Substitutions in a nanobody directed against ScpB

The target is ScpB, a subunit of the SMC-Scp complex from Methylobacteriaceae.

Target sequence: MSVSAEHLRTAEAIIFVARQPVTARVLRMHMPEADVEAVMEELRASYEGRGIAIAETGGGWTFRTRPECSRLAVDFKEGPLSPAALETLAAIALWGPLTFAEIERIRERDARAVVVTLADRRLIRAGPRREGRVTAMTWMVDTRFYEMFDLPGPAALPTWQEARRSEVADLSVRTDEEVPAEDPPAVPDGAPAEADPVDDPV

Starting nanobody, numbered sequentially along the chain: EVQLVESGGGLVQPGGSLTLSCAASGFTFSNYTMAWYRQAPGKKRELVAAINTKGVTLYMDSVKGRFTISRDNAKNSVYLQMNSLRAEDTAVYYCARSRGIPFQIDSWGQGTLVTVSS

Predicted structure:
């Protein structure tokens, strides 16, 4: 079956106005004699080299900005990240995975709202749990971070940091506490040994 | 066996400069985060600066702009350039190795004393 210019325009217009990914079923409802897969193959190819593309996701098609334009699109639509959010993102990207407590040691003590914002924008996600006396969740950058900043992967992080030095303040650690325990264990003076559970039966 | 050997400590006047060096052996140096910690008399040991495997640095806020950490993976060495030294910088300085973040130290050096005094 051939692809007509009217089919291409119809599919394009439907996808442009839709608020959700458009399925093949929806397109067939509007183009009952069309080969929807062939129409979409040609339509997607026609966007090659443009600032937007048609992505297939969730069983349907939707317009998205190309990766090389994604940061500009995020800045335009959602506004740029605040300095605090960008600093926190940098800490997680450069030093992560990090627990919430570790994030607060590297920047301001009250990072809760910022971490929520970064997670809502899907720039960070849950990382591996940190084992210790208390198991703690970590945060790490989402793969969307690399897409939004047009980075090929973690090896590009030092170059990313240098390019953004005017936007991201140098990270620092607060001076008030950061030492391993150095005192020898105190000899228990009158402290009870581990008590027998039946030591005081009642 | 992991070994970290600090050198370069000494007596210096306020406003002066020193460079500390740490020679590392017994492990694949380029795969570890390296850090400098210090311990002043009567105080707990605190992080001064760290540098990860990608060359990213982190500084304690009171030394930022005055101290510079660097590493040379070919020489298995980490350095701390200390400028504009103050009396409160007087401490024993320790080279430290970390598995990934500068708060989880698994190996320490013996320390080198830095005294800032007139």
């Amino acid at each position: 079956m051939s692809v007509s210019a009217e089919h291409l325009r119809t599919a394009e217009a439907i996808i442009f106005v839709a608020r959700q990914p458009v399925t093949a079923r929806v397109l067939r409802m509007h183009m009952p004699e069309a080969d929807v897969e062939a129409v979409m193959e040609e339509l997607r190819a026609s966007y090659e080299g443009r600032g937007i593309a048609i992505a297939e996701t969730g069983g349907g098609w939707t317009f998205r900005t190309r990766p090389e334009c994604s940061r500009l699109a995020v800045d335009f639509k959602e506004g740029p990240l605040s300095p605090a959010a960008l600093e926190t993102l940098a800490a997680i990207a450069l030093w992560g995975p990090l627990t919430f407590a570790e994030i607060e040691r590297i920047r301001e003590r009250d990072a809760r709202a910022v971490v929520v914002t970064l997670a809502d924008r899907r720039l960070i996600r849950a990382g591996p749990r940190r084992e210790g006396r208390v198991t703690a969740m970590t945060w790490m950058v989402d793969t969307r971070f690399y897409e939004m900043f047009d980075l090929p992967g973690p090896a590009a992080l030092p170059t990313w940091q240098e390019a953004r030095r005017s936007e991201v303040a140098d990270l620092s650690v607060r001076t008030d506490e950061e030492v391993p325990a150095e005192d020898p264990p105190a000899v228990p003076d009158g402290a009870p040994a581990e008590a027998d559970p039946v030591d005081d039966p009642v | 066996e992991v070994q970290l050997v600090e050198s370069g400590g000494g007596l210096v006047q306020p406003g002066g400069s020193l460079t500390l060096s740490c020679a590392a052996s017994g492990f694949t140096f380029s795969n570890y985060t390296m850090a400098w910690y210090r311990q002043a008399p009567g105080k707990k040991r605190e992080l001064v600066a760290a540098i990860n495997t990608k060359g990213v640095t982190l500084y304690m806020d009171s030394v930022k702009g005055r101290f510079t950490i660097s590493r040379d993976n070919a020489k298995n060495s980490v350095y701390l350039q200390m400028n504009s030294l103050r009396a409160e910088d007087t401490a024993v300085y320790y080279c430290a190795r970390s598995r990934g973040i500068p708060f989880q130290i698994d190996s320490w050096g013996q320390g080198t004393l830095v005294t800032v005094s007139s």

All structures and binding effects described here are model predictions, and experiments might show something different.

1. Consider first V56T, in the binder's CDR2. It is predicted to hurt binding, so the starting sequence remains the working design. V56 rests against the target's L94 and W95, both hydrophobic helix residues. Threonine has nearly the shape of valine but replaces a methyl group with a hydroxyl, which is probably costly to bury there. The variant cannot be placed reliably on the target, so its own contacts are unknown.

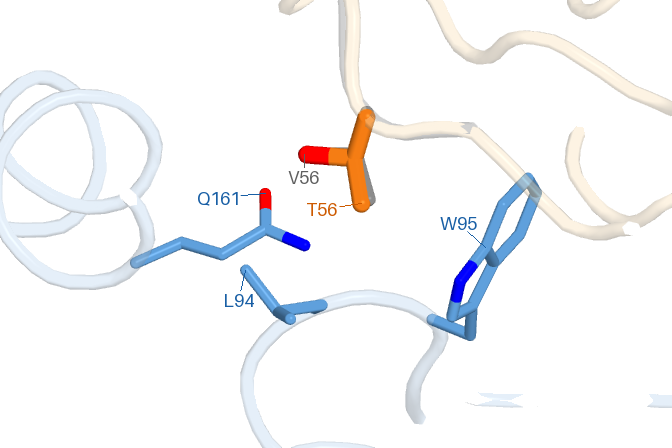
V56T laid onto the earlier pose near target L94, W95 and Q161, with the old side chain gray, the new one orange and target residues blue. Dashes in these pictures mark polar contacts in a single prediction; only those that persist from model to model count as bonds in the text.

2. If the binder takes on Y59L, also in CDR2, its engagement with the target is expected to be impaired, and tyrosine is kept. Y59 forms a backbone-to-backbone hydrogen bond with V173, in a target loop. Leucine could make the same bond, and the variant yields no dependable pose, so the contacts do not explain the loss. The aromatic ring may help to hold this part of the nanobody in shape.

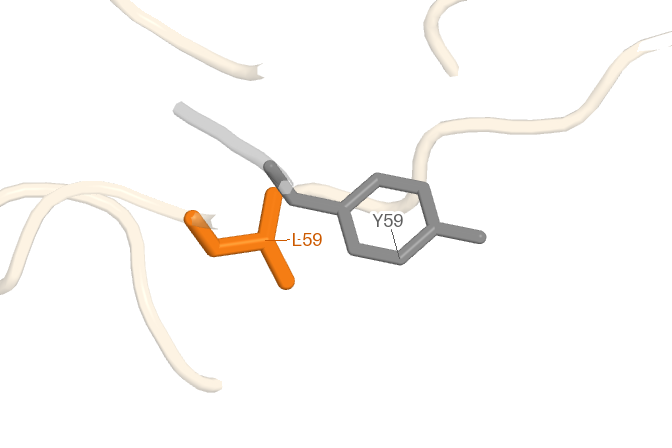
Y59L in close-up, with no target residue near enough to be drawn.

3. By the model's reckoning, the T33Y variant is a weaker binder than the working design, and it is set aside. T33, in CDR1, only grazes the target's W95. Tyrosine can stack against tryptophan, but it needs much more room than threonine and may crowd the binder residues already gathered there. Without a trustworthy pose for the variant, this remains conjecture.

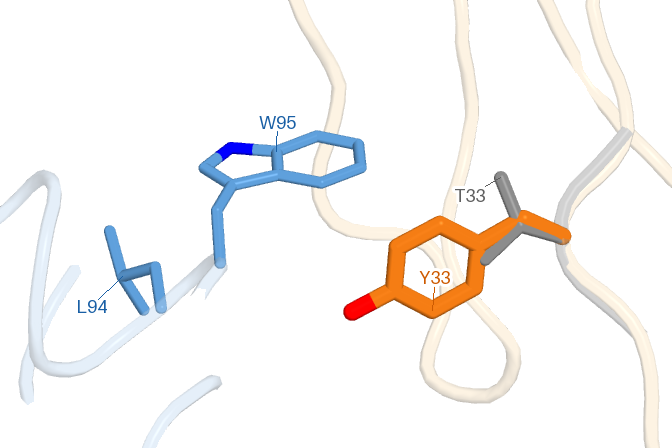
T33Y laid onto the earlier pose, beside target L94 and W95.

4. Consider next I101S, in CDR3. It greatly helps predicted binding and enters the working design. Isoleucine lies against the target's E102, offering only hydrocarbon to an acidic side chain, whereas serine forms a hydrogen bond with it. The binder also moves, and its Q104 gains a hydrogen bond to the target's R130. A small polar residue seems to suit this charged site, though the benefit may come as much from the new seating as from serine's own bond.

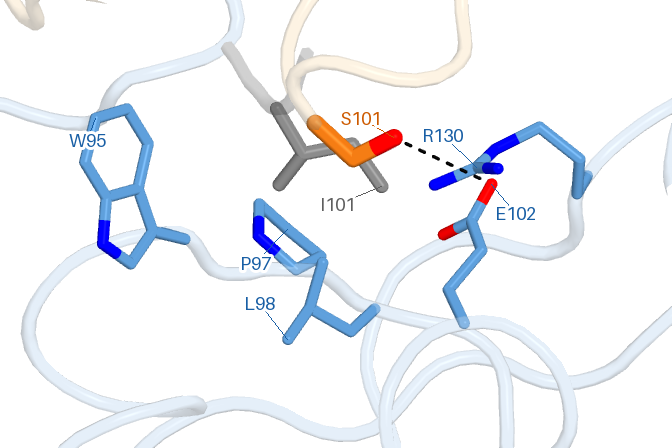
I101S with the old binder laid onto the new pose, among target W95, P97, L98, E102 and R130.

5. If the binder takes on K54L in CDR2, its engagement is predicted to be enhanced, and this substitution is carried forward alongside I101S. Lysine touches the target's P158, while leucine, in a shifted pose, reaches L157 as well. These helix residues present a nonpolar surface, which plausibly accepts a branched hydrocarbon more readily than a flexible chain ending in a charge.

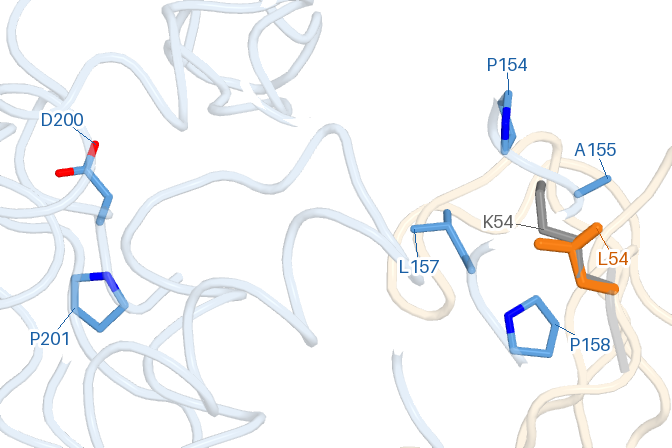
K54L with nearby target residues, including P154, A155, L157 and P158.

6. In the model's estimate, the F103G variant is a far weaker binder than the working design, so phenylalanine stays. From CDR3, F103 lies against E102, R105 and I106 on a target helix and also meets V173 in the target loop. Glycine holds no lasting contact, and the binder changes position. Losing the ring that spans these two elements is the likely cause, perhaps compounded by a more flexible CDR3.

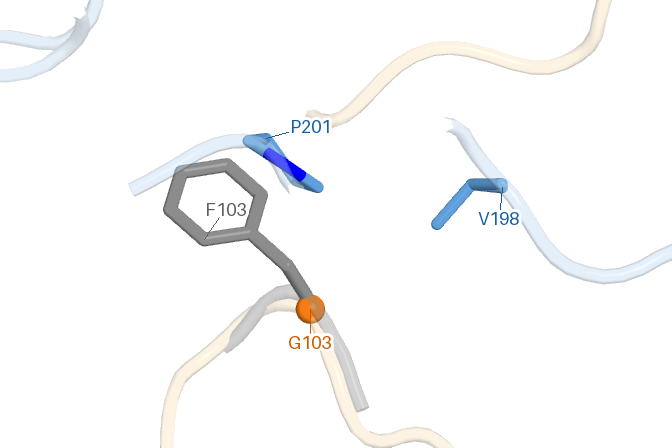
F103G with the old binder laid onto the new pose, showing target V198 and P201.

7. Turn now to L58S, in CDR2. It severely hurts predicted binding and is not retained. L58 sits between the target's hydrophobic W95 and I106 and the loop segment L171, S172 and V173. Serine is probably too short and too polar to fill that space. This reading rests on leucine's contacts alone, because the model finds no convincing placement for the variant.

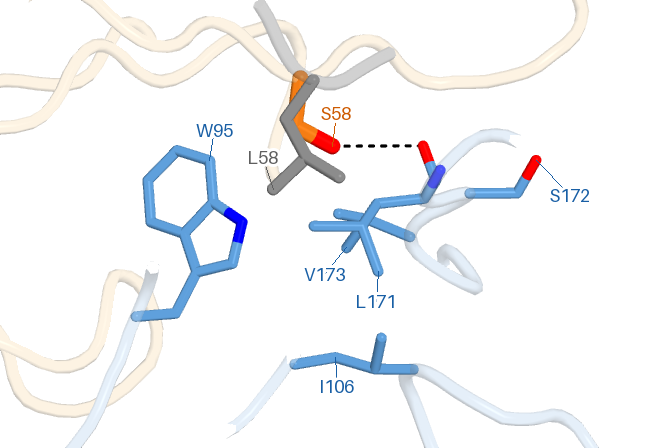
L58S among target W95, I106, L171, S172 and V173.

8. With G100Q in CDR3, the binder's engagement is expected to be preserved, and the working design is left as it is. Glycine scarcely reaches the target's W95, whereas glutamine settles against P97. As the pose shifts, the binder's F103 picks up the target's L98, but S101 loses its hydrogen bond to the target's E102. The added packing and the lost bond may roughly cancel.

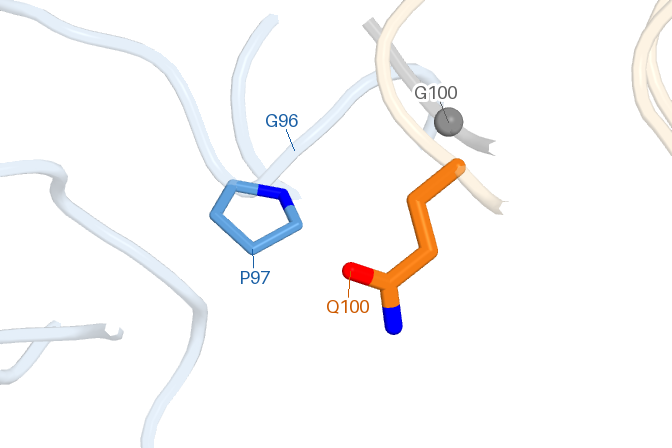
G100Q beside target G96 and P97.

9. By the model's reckoning, the S101Y variant binds more weakly than the working design, which keeps serine. Tyrosine gives up the hydrogen bond to the target's E102 and lies instead against G96, P97 and R130, while the binder's V56 gains contact with the target's W95. The extra packing does not compensate. Together with the result for isoleucine, this suggests that bulk is unwelcome here even when it carries a hydroxyl.

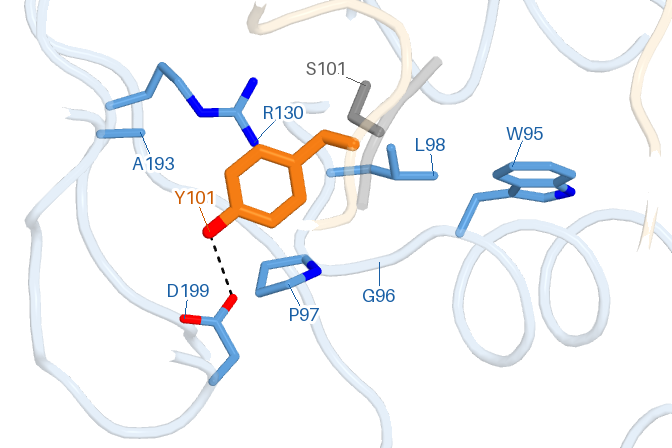
S101Y with surrounding target residues, including W95, G96, P97, L98 and R130.

10. Consider V56N, back in CDR2. It hurts computed binding and is dropped. In the working design, V56 now contacts the target's L94 and P158. Asparagine keeps L94, loses P158 and forms a hydrogen bond to the target's Q161; the pose also shifts, and the binder's F103 meets the target's L98. Since threonine and asparagine both fall short of valine, the site appears to value nonpolar packing above an added hydrogen bond.

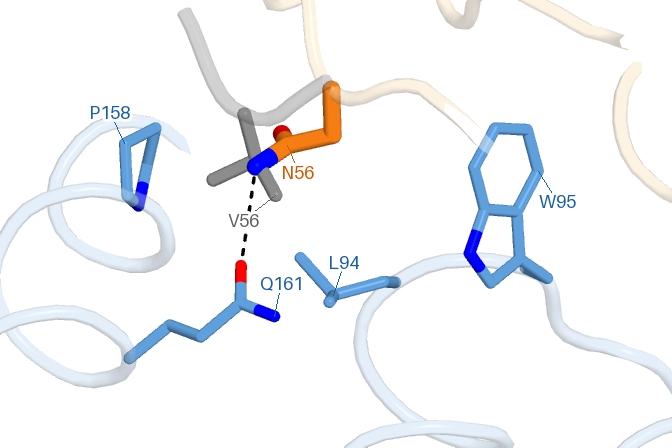
V56N among target L94, W95, P158 and Q161.

11. If the binder takes on F103Y, its modelled engagement is about the same, and F103 is retained. Tyrosine still covers the target's E102, R105 and I106, but no longer V173. In the shifted pose, the binder's L58 leaves the target's L171, S172 and V173, while T33 comes to rest on the target's W95. The framework residue D61 gains a backbone hydrogen bond with the target's E108, though this brings two negative charges close. Set against the glycine variant, the result suggests that an aromatic ring on the helix is the main requirement.

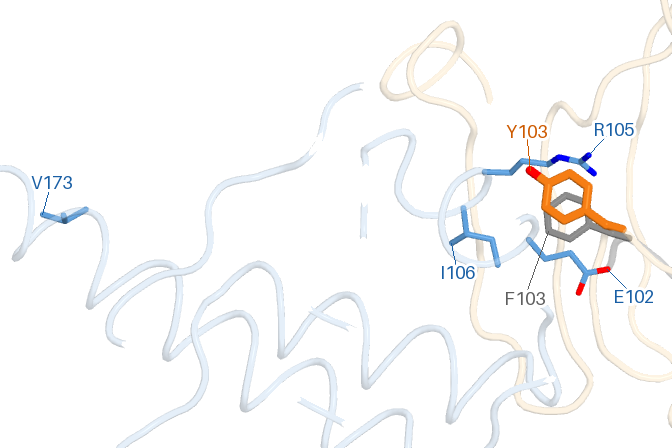
F103Y with target E102, R105, I106 and V173.

12. As modelled, the S101K variant is a far weaker binder than the working design and is rejected. Lysine might be expected to pair with the target's E102, yet it lies against P97 and R130, and serine's hydrogen bond is lost. Its positive charge sits close to that of R130. Repulsion on top of excess size probably explains why the penalty is larger than for tyrosine.

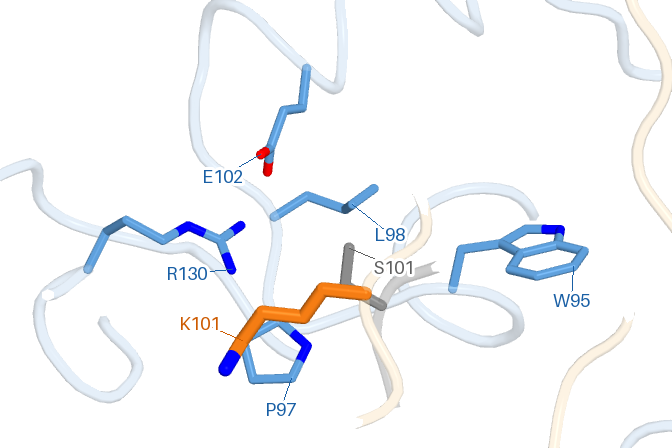
S101K among target W95, P97, L98, E102 and R130.

13. Take L54I, in CDR2. It is predicted to hurt binding, so leucine stays. L54 touches the target's L157 and P158, but isoleucine reaches only P158, as lysine did. The two isomers are similarly hydrophobic, which points to shape: leucine branches farther from the backbone and seems better able to reach L157.

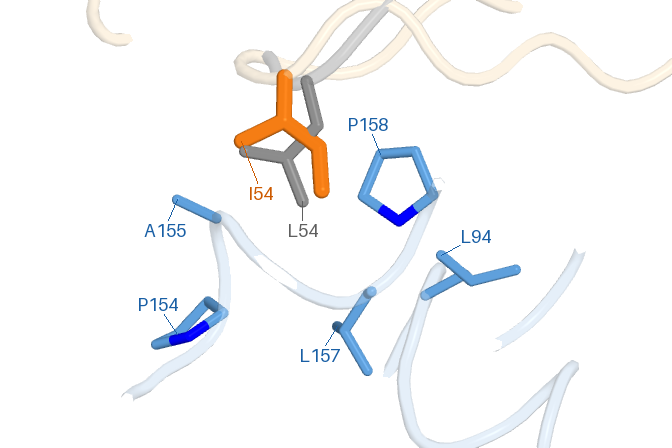
L54I near target L94, P154, A155, L157 and P158.

14. Should the binder take on A50V in CDR2, its engagement is expected to be preserved, and alanine is kept. Both side chains rest on the target's W95. With valine, the binder's V56 also meets W95, while Q104 loses its hydrogen bond to the target's R130. There appears to be room for a slightly larger nonpolar group, without net benefit.

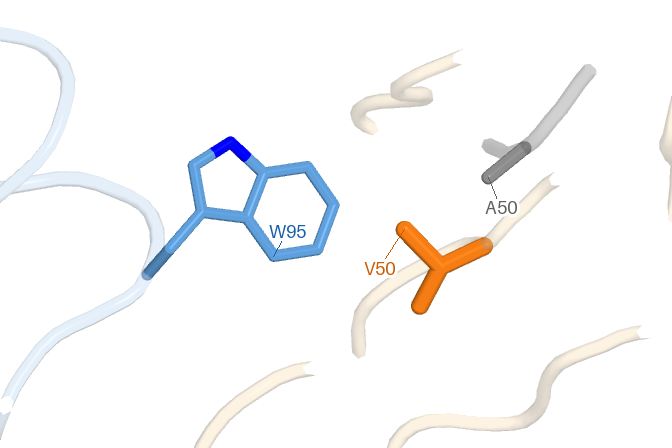
A50V beside target W95.

15. By the model's reckoning, the I51W variant is about as good a binder as the working design, and it is not adopted. Either residue at this CDR2 position only brushes the target's W95, suggesting that the side chain points largely away from the interface. Elsewhere, the binder's L54, V56 and F103 gain contacts with the target's P154, W95 and L98 respectively. These may offset the accompanying loss of the hydrogen bond from S101 to the target's E102.

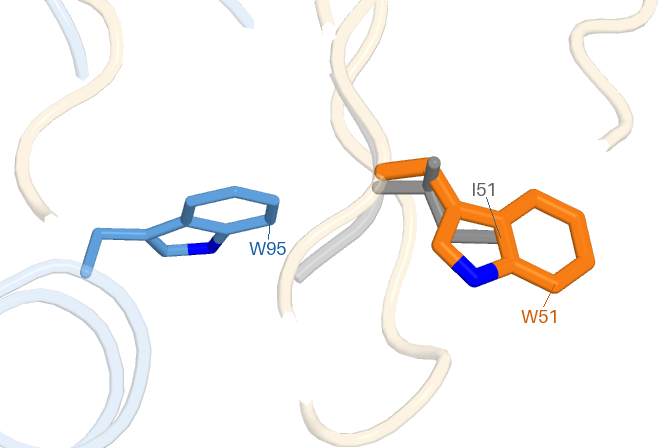
I51W beside target W95.

The best design overall carries I101S and K54L. It is predicted to bind far better than the starting nanobody, although its modelled interface is only moderately certain.

Final sequence: EVQLVESGGGLVQPGGSLTLSCAASGFTFSNYTMAWYRQAPGKKRELVAAINTLGVTLYMDSVKGRFTISRDNAKNSVYLQMNSLRAEDTAVYYCARSRGSPFQIDSWGQGTLVTVSS

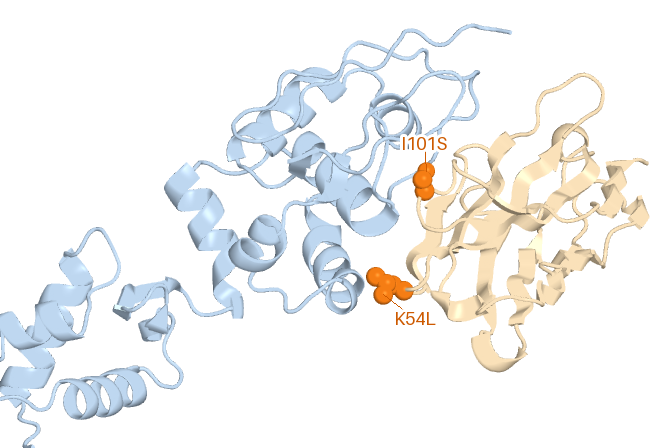
The whole final complex, with the target pale blue, the binder pale orange and the side chains introduced by K54L and I101S as orange spheres.

The predictions favor a binder that covers the target's W95, I106 and V173 with nonpolar side chains. Leucine at binder position 58 and an aromatic ring at 103, either phenylalanine or tyrosine, appear central, while A50, N52 and P102 add packing around the target's W95. On the neighboring surface formed by the target's L94, L157 and P158, the preferred binder residues are leucine at 54 and valine at 56. The binder's Y59, D61 and K64 hold the target loop from D170 to V173 through hydrogen bonds to its backbone.

Near the target's E102 and R130, the predictions favor a small, uncharged polar residue at binder position 101, with serine the best of those tried. The hydrogen bonds from S101 and Q104 probably contribute, but either can be lost without a predicted penalty when packing is gained elsewhere. Valine at 50, tryptophan at 51 and glutamine at 100 are each tolerated without advantage. The changes to avoid, by these predictions, are bulk or positive charge at 101, drastic shortening at 58 or 103, polar residues at 56, lysine or isoleucine at 54, tyrosine at 33 and leucine at 59.